Q: How does this 71-residue minibinder sit on its target, craniofacial development protein 2-like from Homalodisca vitripennis?

Target: MMKRRRINIMGISETKWKGSGSREVGQGYWIWWSGGENGRRNGVAVVMDKKMTSRVMEMDVVSERIIKATVRVEGKIMDIIQVYAPQTGCTDDEKREFEEDLERHVKEERTIIIGDFNTQVSKFR

Starting binder: MSLKEDALEAFEEFAEIAEKIFPEPEDKKEMKITLAVFDDEGEPLEIFKVKAKNFDKGYDKLEELLDELEQ

Structure prediction before any mutation:
């Protein structure tokens, strides 16, 4: 049986969880989260099992809309970015700040965006 | 296991972990939930996205999505 063929990550957006942190939760699962000071808007999280967590080189809790995981899989380095892009009702400044943060953390070789990236997917690869 | 069974099992496991830290919110606004599956070489195999106000409904929506893919 080929067990370990798949690597799973769950990304969650609009968590509305307060503050930022990380915690191991049973059986080697880890969760990272980033949220605003009162937990009323935004918020992103990433959940990983032990197999994926053992591959993590760096976790970057960039903002309440962005978490980036840098992982090594079979000798390749890749960035997996969980995002929550600003809604159409957000200000131009909020949208610009998100785009600037994201651009700063995208590396052209190997970036995979898994969250809400409707307008951003074609810009980052 | 089939892709459907693997995906649903993974979703349930991850949801249980998240719920231990953050109980279901009262406000009923929808969360966006992504289950990303990669092969052991780091290539994305599947990325499933659902919107739901809680993880139980997220599971149901993922199951509906997977049923459509099995056609």
């Amino acid at each position: 049986m080929m067990k370990r063929r798949r690597i799973n990550i769950m990304g969650i957006s609009e968590t509305k969880w307060k503050g930022s942190g990380s915690r191991e939760v049973g059986q080697g699962y880890w969760i990272w989260w980033s949220g605003g000071e009162n937990g009323r808007r935004n918020g992103v999280a990433v959940v990983m099992d032990k197999k994926m967590t053992s591959r993590v080189m760096e976790m970057d809790v960039v903002s309440e809309r962005i978490i980036k995981a840098t992982v090594r899989v079979e000798g390749k380095i890749m960035d997996i970015i969980q995002v929550y892009a600003p809604q159409t009702g957000c200000t131009d400044d909020e949208k610009r700040e998100f785009e600037e943060d994201l651009e700063r953390h995208v590396k052209e070789e190997r970036t995979i965006i898994i969250g809400d990236f409707n307008t951003q997917v074609s810009k980052f690869r | 296991m089939s892709l459907k069974e693997d995906a649903l099992e993974a979703f349930e496991e991850f949801a249980e972990i998240a719920e231990k830290i953050f109980p279901e919110p009262e406000d009923k606004k929808e969360m966006k939930i992504t289950l990303a599956v990669f092969d052991d070489e780091g290539e994305p195999l599947e990325i499933f996205k659902v919107k739901a106000k809680n993880f139980d409904k997220g599971y149901d929506k993922l199951e509906e999505l997977l049923d459509e893919l099995e056609q």

A: The binder's first strand pairs with the target's backbone between Ile7 and Ser13, while its first helix lies against target residues including Met10, Val25, Tyr29 and Val47. All structures and binding outcomes here are computed, with no measurements behind them. The starting design is our first reference.

Q: The first round combines p.Lys29Phe and p.Ala36His. Lys29 grazes target Lys16, and Ala36 pairs with target Ile9. Which way does binding move?

A: Sharply downward, by prediction. Phe29 rests on target Lys16, and His36 keeps its pairing while pressing on target Ile114. Histidine may crowd the strand, though either mutation could be responsible.

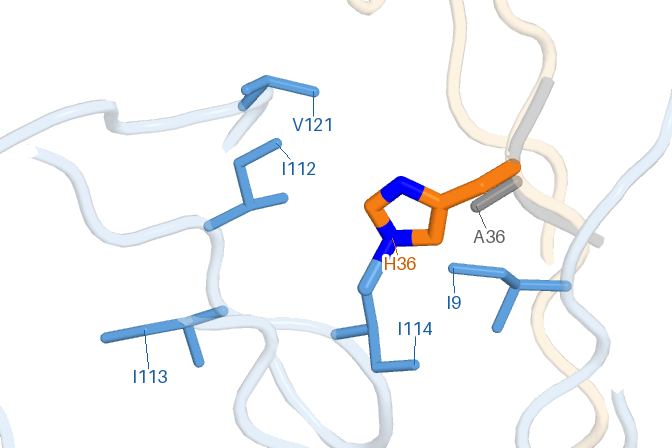
Binder p.Ala36His near target Ile9 and Ile114, with the old side chain gray, the new orange and target residues blue. Throughout, dashed lines are the polar contacts of just the one model drawn; the discussion ignores those that don't recur across predictions.

Q: Do p.Phe11Val and p.Asp27Leu make a better binder? Phe11 lies against target Met10; Asp27 has no steady partner.

A: No, a far worse one is predicted. Leu27 only brushes target Glu14, and Val11 loses contact, probably being too short to reach the methionine.

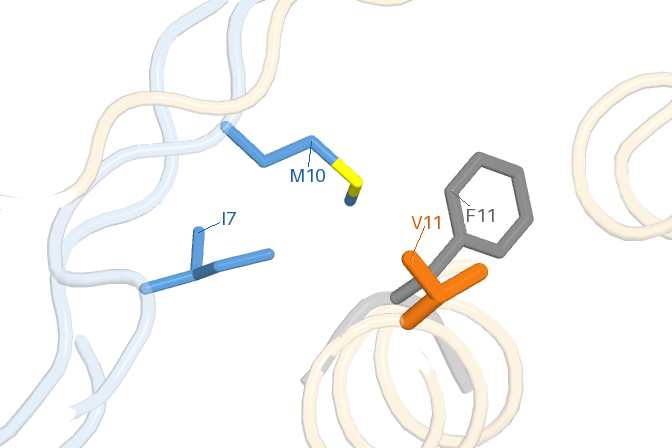
Binder p.Phe11Val beside target Ile7 and Met10.

Q: Thr34 hydrogen-bonds to target Gly11 and Ile114. Phe38 pairs with target Ile7 and nestles among Ile9, Met78, Ile80 and Ile112. Do p.Thr34Pro and p.Phe38Asp gain or lose affinity?

A: They lose a great deal of predicted affinity, and no reliable bound arrangement emerges. Both are plausible causes: proline lacks the amide hydrogen used in strand pairing, and aspartate brings charge to a hydrophobic pocket.

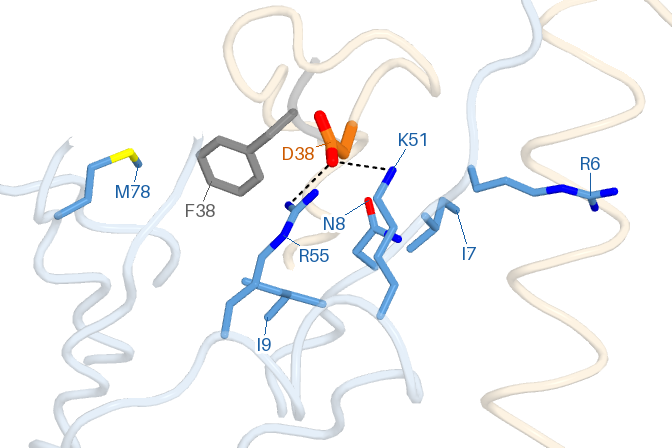
Binder p.Phe38Asp with target Ile7, Ile9 and Met78.

Q: What about p.Phe38Val, at that same pocket, with p.Glu41Tyr, where glutamate skims target Val73, Glu74 and Lys76?

A: Modelled binding deteriorates. Tyr41 leans on target Glu74, while Val38 trades the pocket contacts for target Met52 and the Asn8 backbone. Valine likely cannot fill the ring's space.

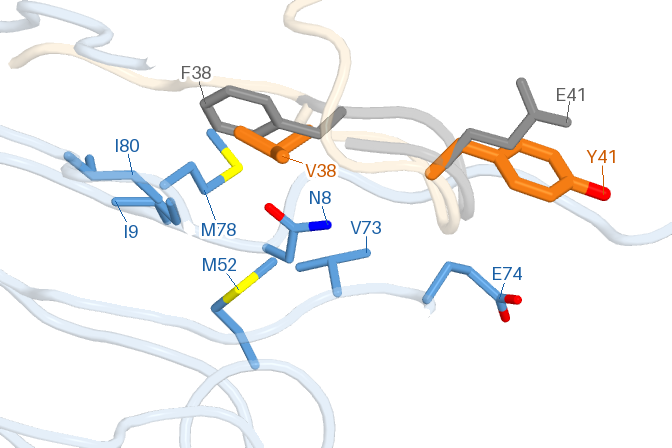
Binder p.Phe38Val and p.Glu41Tyr near target Met52 and Glu74.

Q: Asp6 forms a salt bridge with target Arg6, and Asp27 is unengaged. Do p.Asp6Glu and p.Asp27Gln help?

A: No, the binder is predicted to be about the same. Glu6 keeps the bridge and adds a hydrogen bond to that arginine's backbone; Gln27 grazes target Glu14 and Thr15. Either acid seems to serve at position 6.

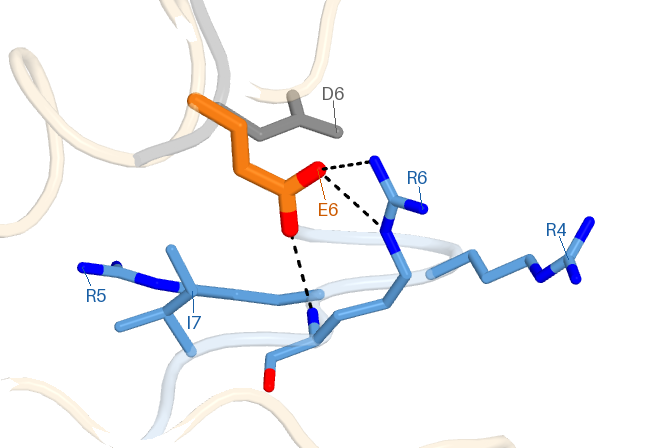
Binder p.Asp6Glu beside target Arg5 and Arg6.

Q: Phe22 touches target Trp17, Ile31 and Trp33, and Phe38 occupies its pocket. How does affinity fare with p.Phe22Glu and p.Phe38Tyr?

A: Computed affinity falls. Glu22 retains only target Trp17, and Tyr38 meets target Ile9 and Met52, leaving the rest of the pocket. Both add polarity to greasy sites, which may explain the loss.

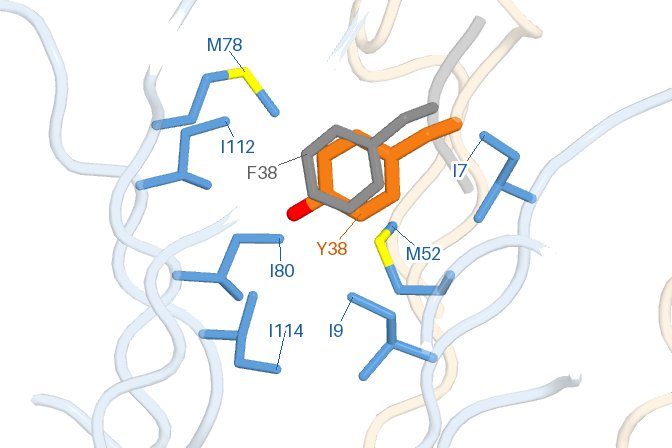
Binder p.Phe38Tyr among target Ile9, Met52 and Met78.

Q: Which direction for p.Thr34Ser and p.Glu41Lys? Thr34 both bonds to and nudges target Gly11 and Ile114; Glu41 makes only glancing contacts.

A: No real change is predicted. Ser34 loses the packing but keeps both hydrogen bonds, suggesting that threonine's methyl is dispensable. Lys41 settles against target Glu74.

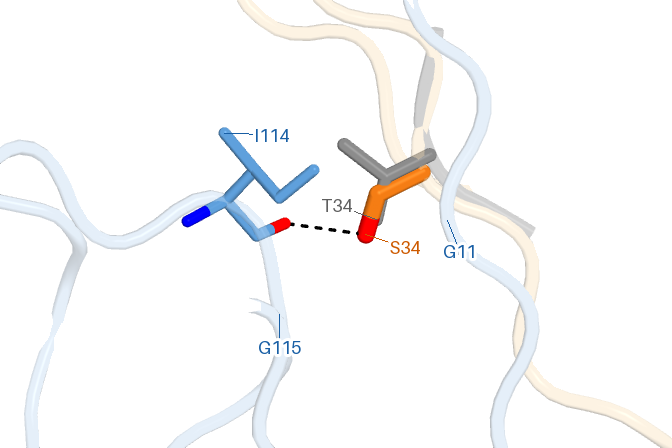
Binder p.Thr34Ser with target Gly11 and Ile114.

Q: Ala15 brushes target Met10, and Asp40 lies against target Arg5, bonding backbone to backbone. Is the binder better with p.Ala15Ser and p.Asp40Glu?

A: Yes, by prediction, and this becomes the reference. Ser15 still brushes target Met10, and Glu40 stays on Arg5 without the backbone bond. Binder Glu13 gains a salt bridge to target Arg4, while binder Glu43 loses one to target Arg110. These contacts don't clearly explain the gain.

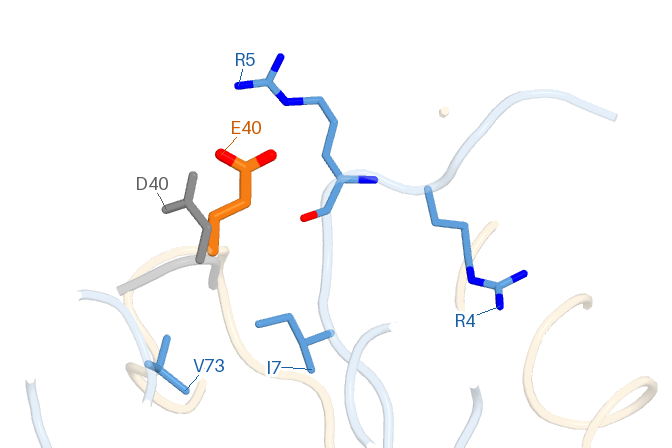
Binder p.Asp40Glu near target Arg4 and Arg5.

Q: Leu3 touches target Arg6. Lys32 pairs with target Ser13 and forms a salt bridge with Asp116. Do p.Leu3Tyr and p.Lys32Leu gain or lose affinity?

A: They lose predicted affinity. Tyr3 remains on target Arg6. Leu32 keeps the pairing and touches target Gly115 and Asp116, but cannot offer the aspartate a positive charge, a likely cost.

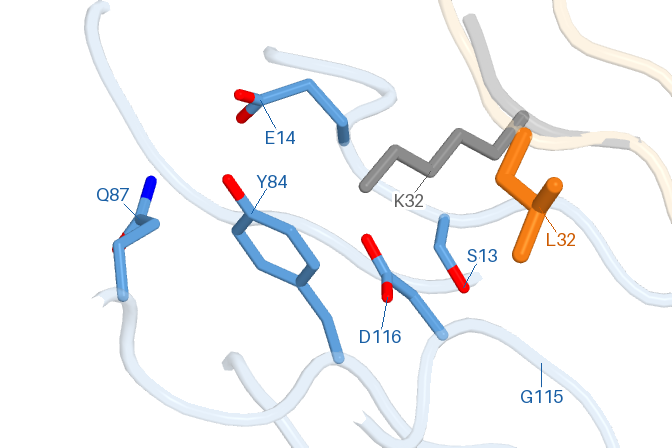
Binder p.Lys32Leu with target Ser13, Gly115 and Asp116.

Q: Ser15 skims target Met10, and Leu45 rests on target Arg6. Where do p.Ser15Ala and p.Leu45Trp take binding?

A: Steeply downward in the model. Ala15 makes the same faint contact, Trp45 shifts to target Arg5, and binder Asp6 and Glu13 lose their bridges to target Arg6 and Arg4. Tryptophan's bulk may disturb this basic loop, though undoing Ser15 could contribute.

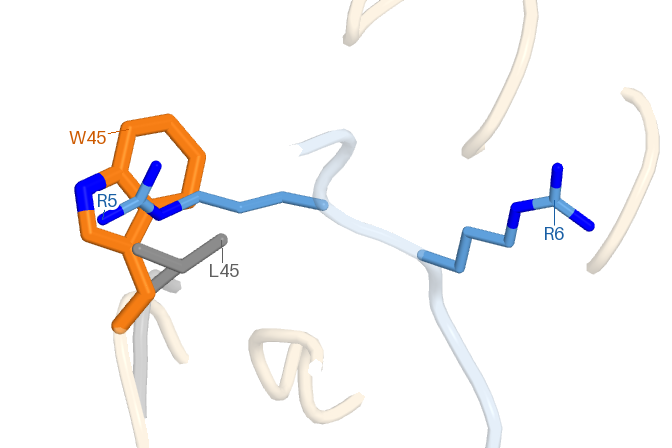
Binder p.Leu45Trp beside target Arg5 and Arg6.

Q: Do p.Glu9Lys and p.Phe11Ser improve the binder? Glu9 grazes target Met1 and Arg4, and Phe11 covers target Met10.

A: No, it is predicted to be much worse. Neither new residue holds a steady contact. Serine, like valine, seems too small at position 11, and lysine may be repelled by the target's basic loop.

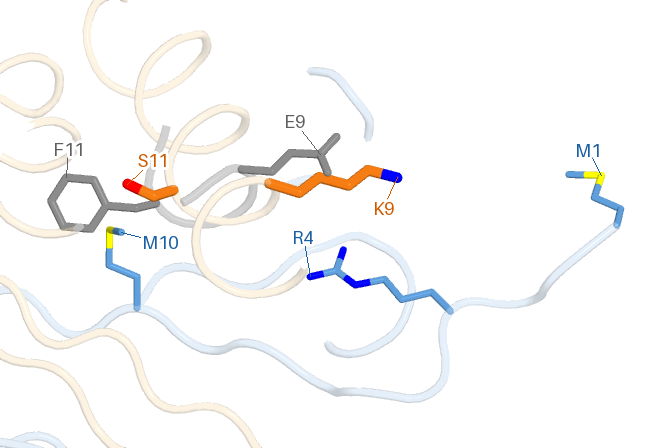
Binder p.Glu9Lys and p.Phe11Ser near target Arg4 and Met10.

Q: Asp6 now bridges to target Arg4 and Arg6. Phe14 sits among target Asn8, Ile9, Met10, Tyr29, Val47 and Asp49. What happens to affinity with p.Asp6Glu and p.Phe14Leu?

A: Predicted affinity rises, and both mutations enter the reference. Glu6 bridges to target Arg6 only, while Leu14 keeps the ring's partners and also touches target Met48. Since Glu6 appeared in a neutral pair earlier, a better fit by leucine is plausible, though neither mutation is tested alone.

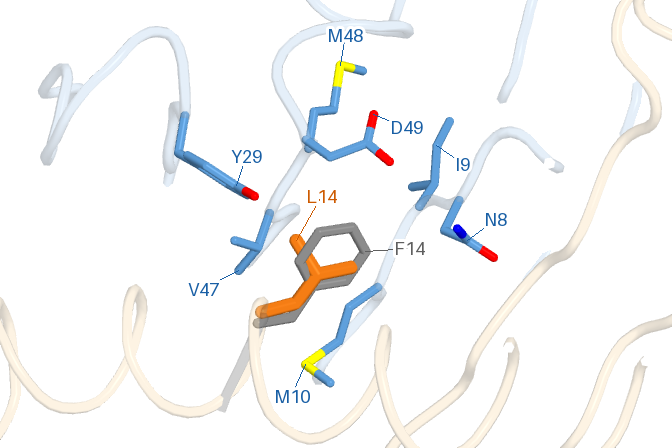
Binder p.Phe14Leu among target Met10, Tyr29, Val47 and Met48.

Q: In this reference, Glu41 forms a salt bridge with target Arg4, and Lys49 bonds to the target's Gly115 backbone. Do p.Glu41Lys and p.Lys49Arg shift binding?

A: Not appreciably, as computed, so neither is kept. Lys41 turns to target Glu74, and Arg49 bonds to the backbone of target Ile113, Ile114 and Gly115. The added bonds may bring little, or merely offset the lost bridge.

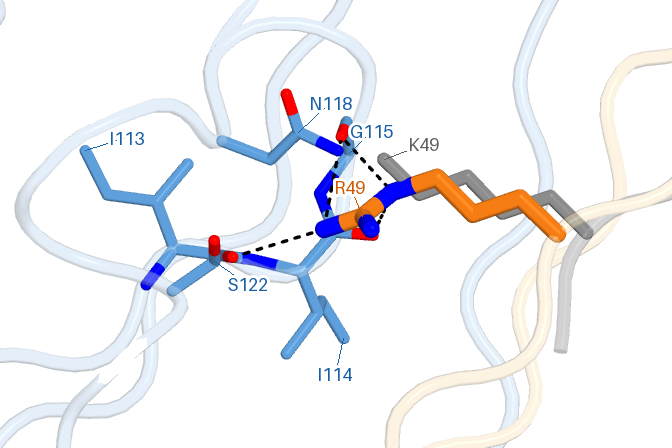
Binder p.Lys49Arg with target Ile113, Ile114 and Gly115.

Q: Thr34 pairs with target Gly11 and touches Ile114; Ala36 pairs with target Ile9. Do p.Thr34Ser and p.Ala36Gly make a better binder?

A: No, the prediction is essentially unchanged. Both pairings survive, and Ser34 bonds to the target's Ile114 backbone. Small residues apparently suffice where the backbone does the work.

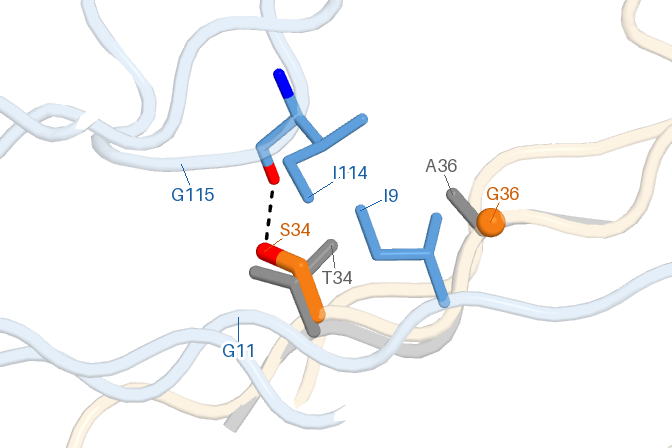
Binder p.Thr34Ser and p.Ala36Gly opposite target Gly11 and Ile9.

Q: Ile17 contacts target Val25, Tyr29 and Val47, while Asp39 brushes target Ile7. Is affinity gained or lost with p.Ile17Gln and p.Asp39Leu?

A: It is lost, according to the model. Leu39 meets target Arg4, and Gln17 lets go of target Val47. A polar amide probably suits that hydrophobic patch poorly.

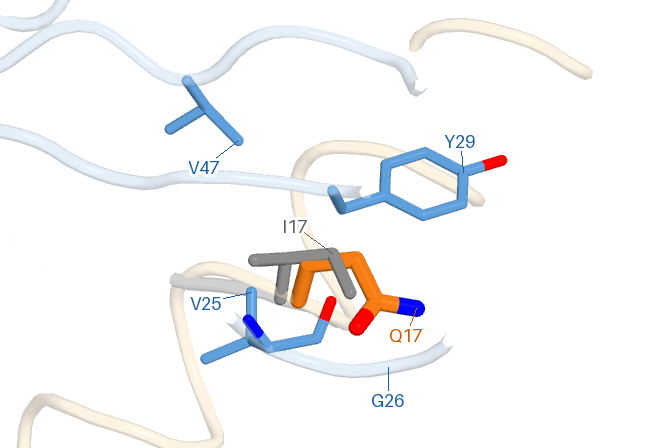
Binder p.Ile17Gln near target Val25, Tyr29 and Val47.

Q: Met31 lies on target Ile12, and Leu66 has no steady target partner. Which way do p.Met31Arg and p.Leu66Ala move binding?

A: Predicted binding stays about level. Arg31 switches to target Glu14, perhaps a fair exchange, and Ala66 remains unengaged.

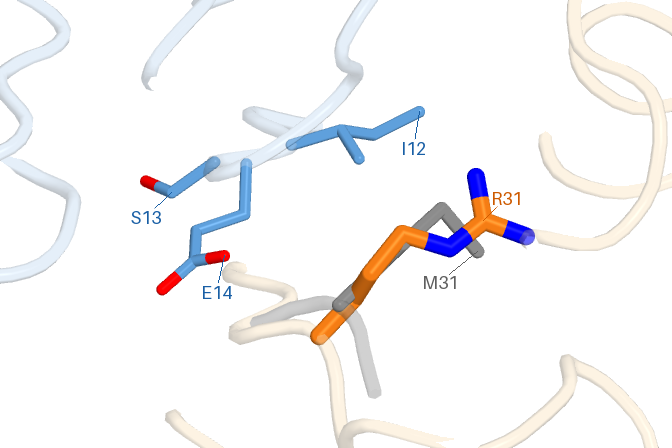
Binder p.Met31Arg beside target Ile12 and Glu14.

Q: With Phe38 in its pocket and Phe55 on target Ile12, are p.Phe38Arg and p.Phe55Met an improvement?

A: No, a worse binder is predicted. Met55 keeps its contact. Arg38 lies along target Ile7 and forms a salt bridge with Glu74, which apparently cannot make up for vacating the pocket.

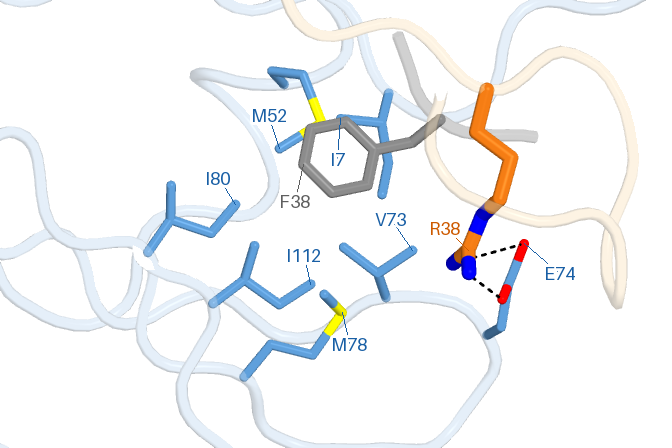
Binder p.Phe38Arg with target Ile7, Glu74 and Met78.

Q: Ile33 touches target Met10, and Leu45 touches target Arg6. Do p.Ile33Phe and p.Leu45Asp gain or lose affinity?

A: Computed affinity drops, even though Asp45 forms a salt bridge with target Arg6. Phe33 moves to target Ile12, so weaker packing around Met10 may be the cost, as may losing leucine's nonpolar surface.

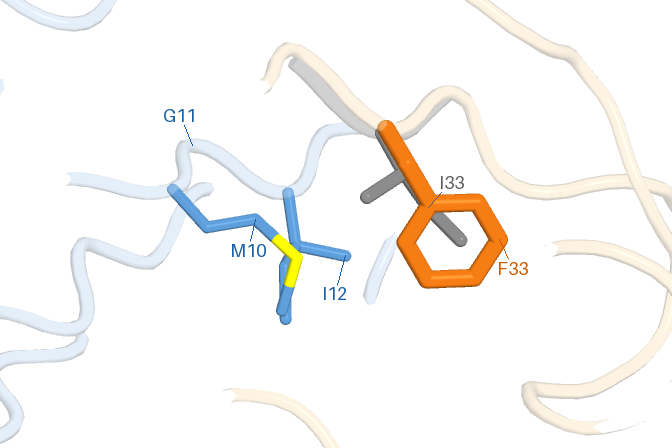
Binder p.Ile33Phe near target Met10 and Ile12.

Q: Which design comes out best overall?

A: The one carrying p.Asp6Glu, p.Phe14Leu, p.Ala15Ser and p.Asp40Glu. It is predicted to bind better than the start, with a confidently modelled interface.

Final binder: MSLKEEALEAFEELSEIAEKIFPEPEDKKEMKITLAVFDEEGEPLEIFKVKAKNFDKGYDKLEELLDELEQ

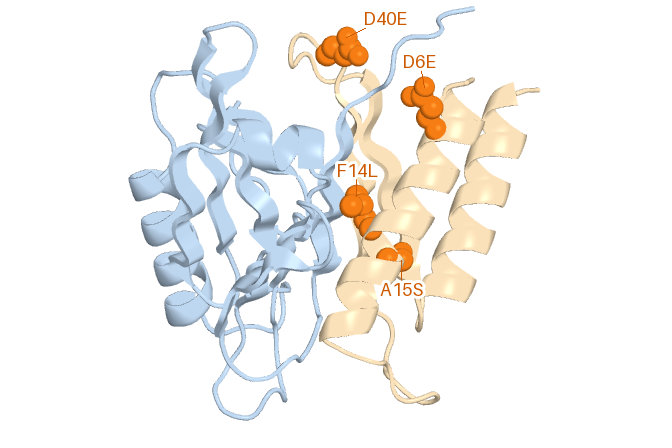
The final complex, with the target pale blue, the binder pale orange and side chains that differ from the start as orange spheres.

Q: What does this target want from a binder?

A: Mutations come in pairs, so single-position lessons are inferences. The predictions favor a binder strand that pairs through positions 32, 34, 36 and 38, with small side chains at 34 and 36. They favor Phe38 in the target's Ile9, Met78, Ile80 and Ile112 pocket, Phe11 and Ile33 on target Met10, and hydrophobic Leu14, Ile17 and Phe22 on the surface running from target Val47 to Trp33.

Around the edges, they favor binder Lys32 facing target Asp116, acids at 6 and 40 and Leu45 beside the target's arginine-rich loop, and Ser15 in company with Glu40. They disfavor proline in the pairing strand, bulk at 36 or 45, a small residue at 11, and trading hydrophobic packing at 17, 22 or 38 for polar contacts.